Steroid Delta-isomerase from Actinomycetes posed a problem of mixed chemistry. The site combined aromatic and aliphatic side chains, many on helices, with polar groups and exposed backbone. A binder had to cover the greasy surface while replacing the hydrogen bonds that buried polar atoms would otherwise make with water.

Target sequence: MTFPAMPPAVLQFFRASRDGDAETWAAAFAEDGVFHDPIGTPPITGRTAIRDFIASVVPGFRPFLGLTPTHAHTVGNHVAVTWYGAAVTPTGKPVNWSGINVYELDDNGLIQEARAYFDPAVFKAQLDH

Starting nanobody: QVQLQESGGGLVQPGGSLRLSCAASGFTIDLARMSWVRQAPGEGREWVSDILPRWGLTFYADSVKGRFTIARDNVKNTLYLLMDSLKSDDTAVYYCARPGGLGDDIFENYDHWGQGTQVTVSS

Computed backbone of the complex, before any changes:
């Protein structure tokens, strides 16, 4: 399955997620980039903080399989992408979720702001408490 | 600088309850995966529980599932382990830990550890 056409930084975001590569994933952002994950929670500001956040989440799964984009539309420096995610919990249970991300790119083509739209309750309902 | 300080351990009878606390400084606890790990006398370390950042996702070792609850208070920047129905084989030093390293070994992935708090379950 091929990924939809996307600006390079957005493509890097999704490819790095599938590799579980926190360094490369965060490098898709501008140094002062902002990540809302999901929207409605306090944003994560700065490439270093975004890297640390990703690096804390990914190893919590065995494995984290990543995010796969399904449709994408680009208008100027704005990109909207639908995606699905997959992972396996530490107890061996598969989890699947989906969402929409909206990106704003800076003048260098890096992600200045990413806003993730997904419902954590759907994700959480698949897991034992 | 990152620091973790556990408290709340003690001596308790079988069937009893304890609440362990882990005060965190130098980072925002809501932005990190946090773990409880225990080590019984003469044994290796045993992973007990994880809480993931943001989303309220929690995982437990089979040996404690249904009896222990991991939680955090973002206002106090503090991690908790609520332990109910304690058994003698829960006797151990309990550590809170923050993952952040790169490695294949589960315990090599923790870059910061607290000093530990002793839990002793005996009649």
């Amino acid at each position: 399955m091929t990924f939809p056409a996307m600006p390079p930084a957005v493509l890097q975001f999704f490819r790095a997620s599938r590799d579980g590569d926190a360094e490369t994933w965060a490098a898709a952002f501008a140094e002062d980039g902002v990540f809302h994950d999901p929207i409605g929670t306090p944003p994560i500001t700065g490439r270093t903080a975004i890297r640390d956040f990703i690096a804390s989440v990914v190893p919590g799964f065995r494995p984290f399989l990543g995010l796969t984009p399904t449709h994408a539309h680009t208008v100027g420096n704005h990109v909207a992408v639908t995606w699905y995610g997959a992972a396996v919990t530490p107890t061996g249970k598969p989890v699947n979720w989906s969402g929409i991300n909206v990106y704003e790119l800076d003048d260098n083509g890096l992600i200045q702001e990413a806003r993730a739209y997904f419902d954590p309750a759907v994700f959480k309902a698949q897991l034992d408490h | 600088q990152v620091q973790l300080q556990e408290s709340g351990g003690g001596l308790v009878q079988p069937g009893g309850s304890l609440r362990l606390s882990c005060a965190a400084s130098g980072f925002t606890i809501d932005l990190a995966r946090m773990s409880w790990v225990r080590q019984a006398p003469g044994e290796g370390r045993e992973w007990v529980s994880d809480i993931l950042p943001r989303w309220g996702l929690t995982f437990y070792a089979d040996s404690v599932k249904g009896r222990f609850t991991i939680a955090r208070d973002n206002v106090k920047n503090t991690l908790y382990l609520l332990m109910d129905s304690l058994k003698s084989d829960d006797t151990a030093v309990y550590y809170c830990a923050r993952p952040g390293g790169l490695g294949d070994d589960i315990f090599e992935n923790y870059d910061h550890w607290g000093q530990g708090t002793q839990v002793t379950v005996s009649s």

All structures and binding outcomes here were computed predictions, not measurements. Numbering ran sequentially along each chain, without an antibody scheme.

The starting nanobody, the first parent sequence, engaged mainly through CDR2, where Trp55 lay against the target's Phe53, Val57, Phe118 and Phe123.

The first trial made P99K in CDR3, where Pro99 had no steady target contact. With P99K, the binder likely ranked alongside the parent sequence, which was retained. Lysine found no partner either, and although contacts shifted elsewhere, the position seemed to matter little in this pose.

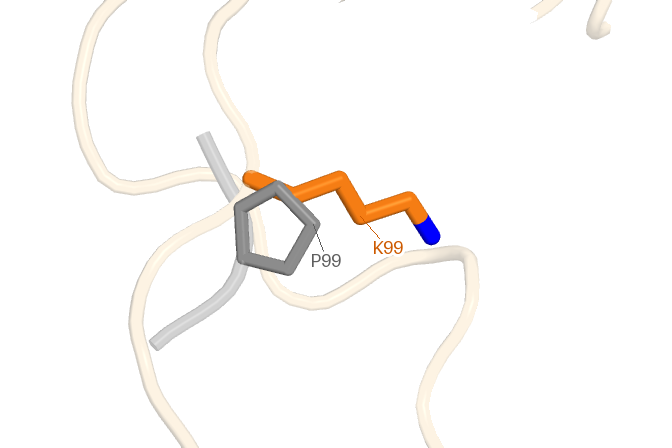
P99K, with the old side chain gray and the new one orange; target residues, blue in close-ups, were too distant to draw. Dashes in these pictures mark polar contacts in a single prediction; only those that persist from model to model count as bonds in the text.

L31I changed a CDR1 leucine that grazed the target's Ile44, Phe53 and Ser56. The predicted outcome against the parent sequence was a wash, and leucine stayed. Isoleucine still brushed Phe53 and Ser56, suggesting that such a peripheral contact could accept either shape.

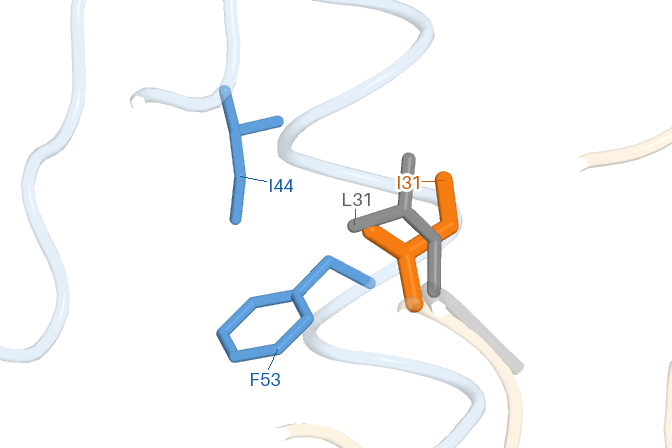
L31I beside the target's Ile44 and Phe53.

R33F replaced a CDR1 arginine that hydrogen-bonded to the backbone of the target's Ser56 and lay against Ser56, Pro59 and Gly60. In this variant, the binder's modelled hold was far weaker. No reliable pose emerged, so the cause was uncertain, but a rigid phenyl ring could not have supplied arginine's hydrogen-bond donors.

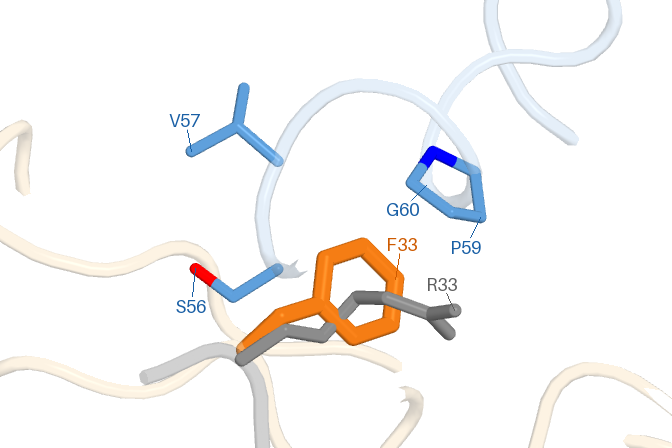
R33F with the target's Ser56, Val57, Pro59 and Gly60.

G101R put a long, charged side chain on a CDR3 glycine that lacked lasting target contact. With G101R, the binder likely ranked far above the parent sequence, and it became the new parent. Arg101 only skimmed the target's Ala55 and Pro59. However, the binder's Arg33 moved its hydrogen bond from the target's Ser56 backbone to that of Val57, framework Trp47 met the target's Pro90, and the binder's Arg54 settled against the target's Thr41. The benefit may have been indirect, with the loss of a flexible glycine reseating the loop.

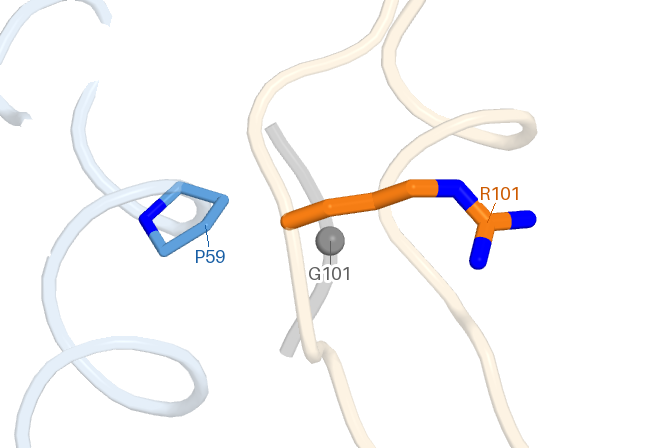
G101R near the target's Pro59, with the old binder laid onto the new pose.

P99K was then tried in this background, where the binder's Pro99 rested on the target's Ser56 and Pro59. The computed outcome against the parent sequence was a large loss. Lysine made no stable contact, the pose shifted, and the binder's Arg33 lost its hydrogen bonds to the target's Ser56 and Val57. A once neutral mutation had become costly, probably because the proline now belonged to the interface.

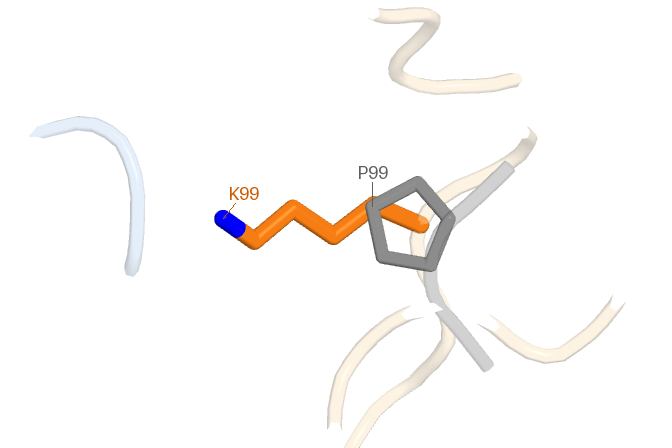
P99K, with the old binder laid onto the new pose and no target residue near enough to draw.

R33K altered the binder's Arg33, which touched the target's Ser56 and Gly60, bonded through its own backbone to Ser56, and donated a hydrogen bond to the Val57 backbone. The variant's predicted hold was far weaker. In a shifted pose, lysine barely reached the target's Ser56, Pro59 and Gly60. Positive charge alone was apparently no substitute for arginine's reach and flat guanidinium group.

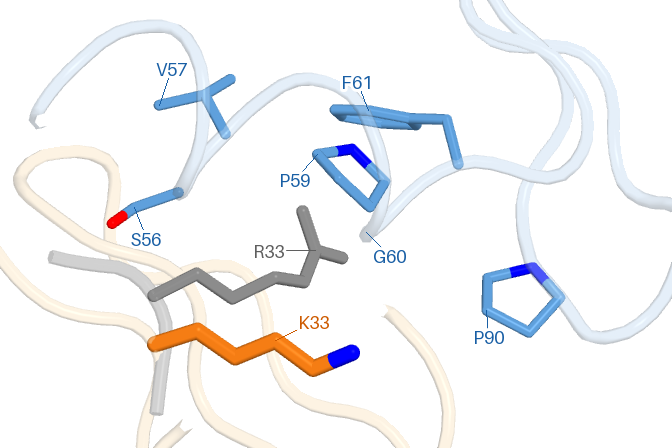
R33K among the target's Ser56, Val57, Pro59, Gly60, Phe61 and Pro90.

P99M exchanged the binder's proline, seated on the target's Ser56 and Pro59, for a flexible hydrophobic residue. With P99M, the binder likely ranked far below the parent sequence. It could not be placed with confidence. Since lysine had also failed in this background, proline's compact ring or backbone constraint probably mattered more than hydrophobicity.

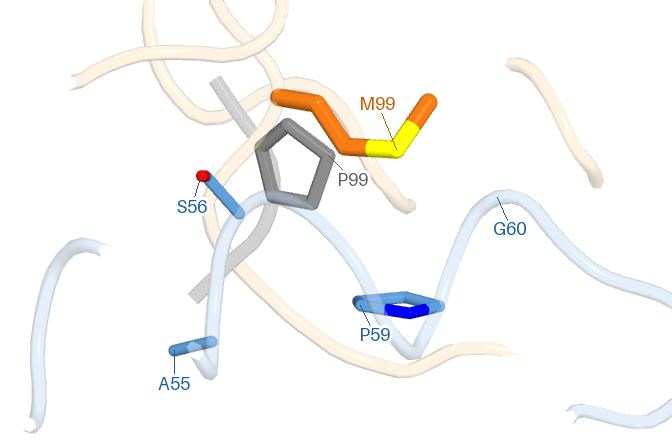
P99M with the target's Ala55, Ser56, Pro59 and Gly60.

R54Q changed a CDR2 arginine that hydrogen-bonded to the target's Thr41 and Pro42 backbone while leaning on Thr41, Ile44 and Phe53. The predicted outcome against the parent sequence was a gain, and the mutation was carried forward with G101R. Glutamine kept the hydrogen bonds and the Thr41 packing but gave up Ile44 and Phe53. A shorter, neutral amide may have done the same polar work at less cost in desolvation and flexibility.

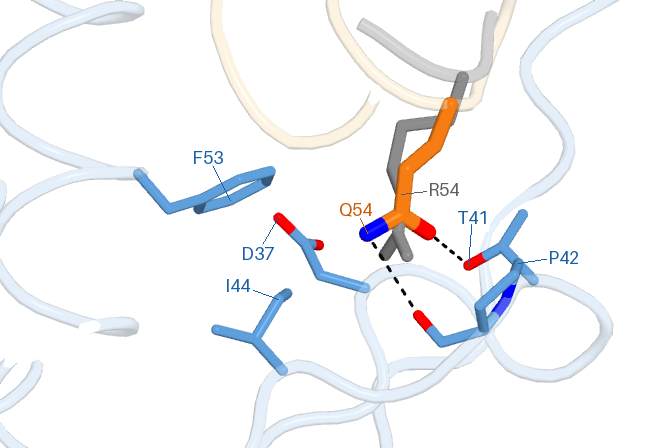
R54Q with the target's Asp37, Thr41, Pro42, Ile44 and Phe53.

P99K returned on the updated parent sequence, whose Pro99 still contacted the target's Ser56 and Pro59. The variant's expected hold was far weaker. No dependable pose was found, consistent with a continuing need for proline.

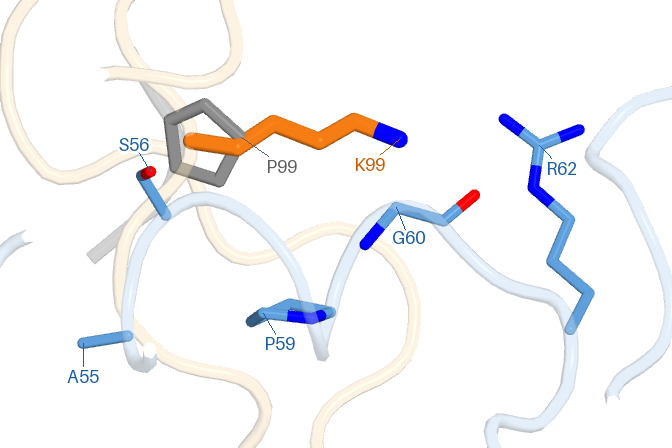
P99K laid onto the earlier design's pose, near the target's Ala55, Ser56, Pro59, Gly60 and Arg62.

N109L replaced a CDR3 asparagine that touched the target's Pro59 and hydrogen-bonded to its backbone. With N109L, the binder likely ranked far below the parent sequence. Leucine held no steady contact, and the binder's Arg33 switched its hydrogen bond from the target's Val57 backbone back to that of Ser56. Though similar in size, leucine lacked the amide that probably helped position this loop.

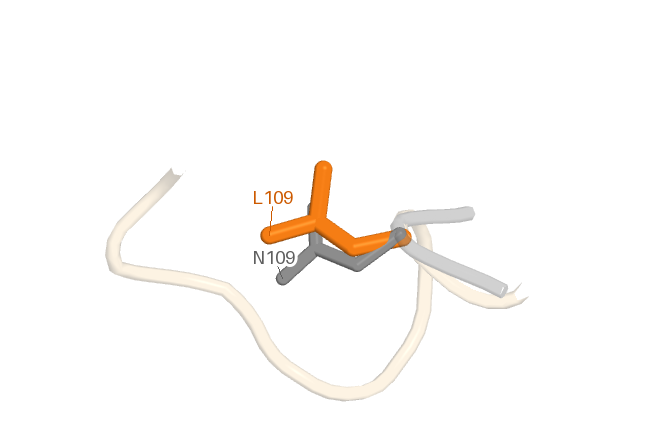
N109L, with the old binder laid onto the new pose and no target residue within drawing range.

I106Q made a polar residue of a CDR3 isoleucine that lightly touched the target's Arg62. The computed outcome against the parent sequence was a large loss. Glutamine found no lasting partner, the pose moved, and the binder's Arg33 lost its bond to the target's Val57 backbone. So faint an original contact did not explain the drop; isoleucine may have supported the loop's shape.

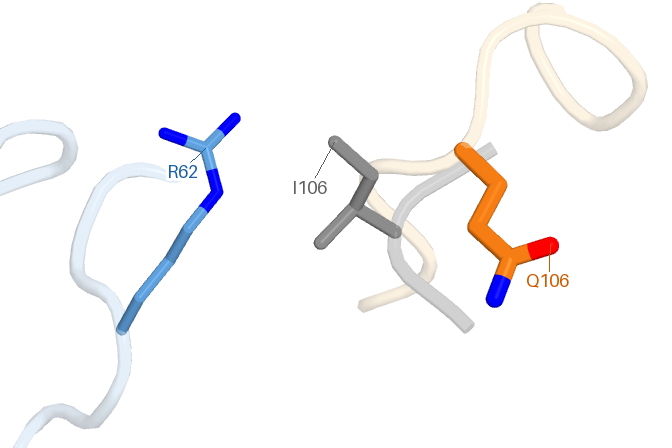
I106Q beside the target's Arg62.

R98K shortened a CDR3 arginine that just reached the target's Ser56. In this variant, the predicted hold was weaker. Lysine made no persistent contact, the binder's Pro99 came off the target's Pro59, and the binder's Leu102 came off the target's Gly20. Arginine perhaps served mainly to arrange its neighbours.

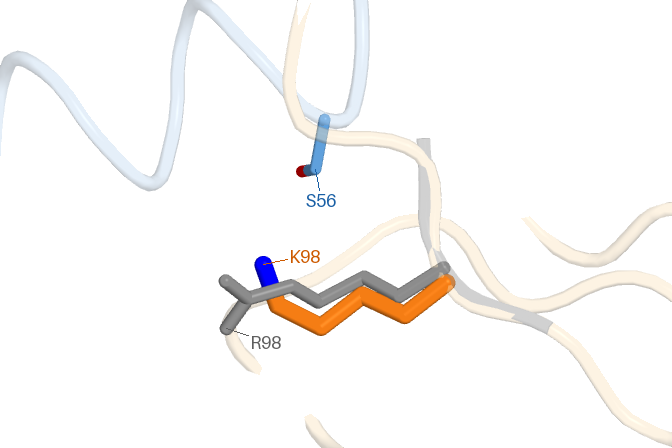
R98K beside the target's Ser56.

P53V changed a CDR2 proline that sat against the target's Phe53 and Val57. With P53V, the binder likely ranked above the parent sequence, and the mutation was kept. Valine itself had no steady contact, but the binder's Leu52, Gln54 and Trp55 gained packing against the target's Val57, Phe53 and Phe61, respectively. Meanwhile, Trp55 left the target's Pro38 and Pro120, and the binder's Arg33 lost its bond to the target's Val57 backbone. Releasing proline's constraint plausibly let CDR2 fit better overall.

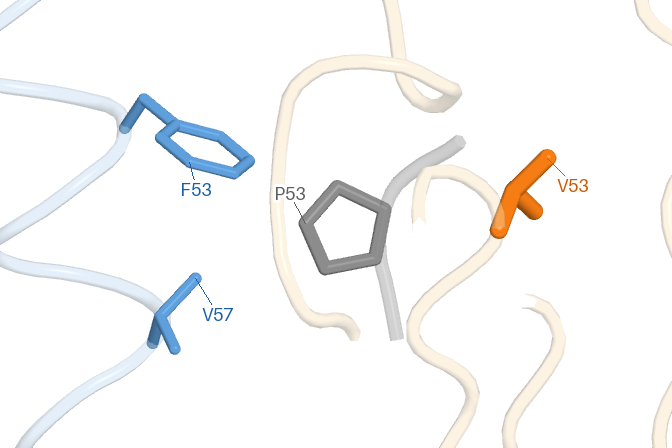
P53V with the target's Phe53 and Val57.

R33I revisited the binder's Arg33, which now lay along the target's Ser56, Val57, Gly60 and Phe61, bonding to the Gly60 backbone and, through its own backbone, to Ser56. The modelled outcome against the parent sequence was a loss. Isoleucine preserved the Ser56 bond and much of the packing, but not the Gly60 bond or the Phe61 contact. It seemed to mimic arginine's hydrocarbon stem while lacking its reach and polar tip.

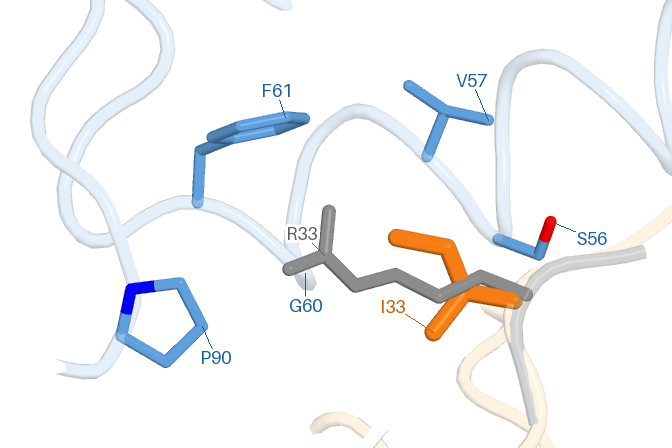
R33I with the target's Ser56, Val57, Gly60, Phe61 and Pro90.

L57R placed a charge where a CDR2 leucine rested on the target's Phe123 and Lys124. In this variant, the binder's predicted hold was far weaker. Without a trustworthy pose, new contacts could not be assigned, but arginine was probably a poor match for a greasy patch beside a positive lysine.

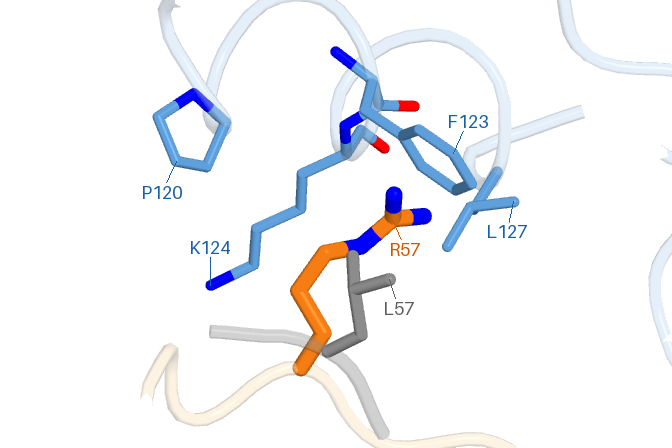
L57R laid onto the earlier design's pose, near the target's Pro120, Phe123, Lys124 and Leu127.

The best design combined P53V, R54Q and G101R. Its interface was confidently modelled, and it was predicted to bind far better than the starting nanobody.

Final sequence: QVQLQESGGGLVQPGGSLRLSCAASGFTIDLARMSWVRQAPGEGREWVSDILVQWGLTFYADSVKGRFTIARDNVKNTLYLLMDSLKSDDTAVYYCARPGRLGDDIFENYDHWGQGTQVTVSS

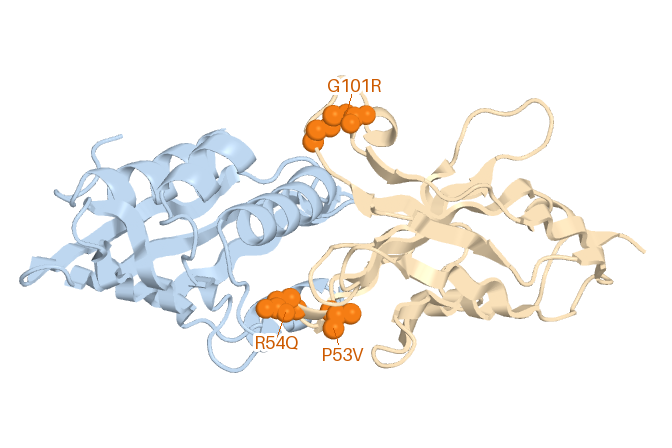
The final complex, with the target pale blue, the binder pale orange and the side chains differing from the start as orange spheres.

The predictions favored a binder with a hydrophobic CDR2 face. Its Trp55 lay among the target's Phe61, Trp97, Phe118 and Phe123 and hydrogen-bonded to Asp37. Around it, the binder's Leu52, Leu57, Phe59 and framework Trp47 covered the target's Val57, the helix bearing Phe123 and the loop around Pro90, although of these binder residues only Leu57 was varied. Polar positions called for side chains able to hydrogen-bond to the target's backbone: arginine at binder position 33 and glutamine at 54. Valine was preferred to proline at 53, while CDR3 did best with Arg101 and, in that setting, Arg98, Pro99, Ile106 and Asn109. The changes to avoid in the binder were a positive charge at 57, lysine as a stand-in for Arg33 or Arg98, a hydrophobic replacement at 33 or 109, a polar one at 106, and removal of Pro99 once it rested on the target.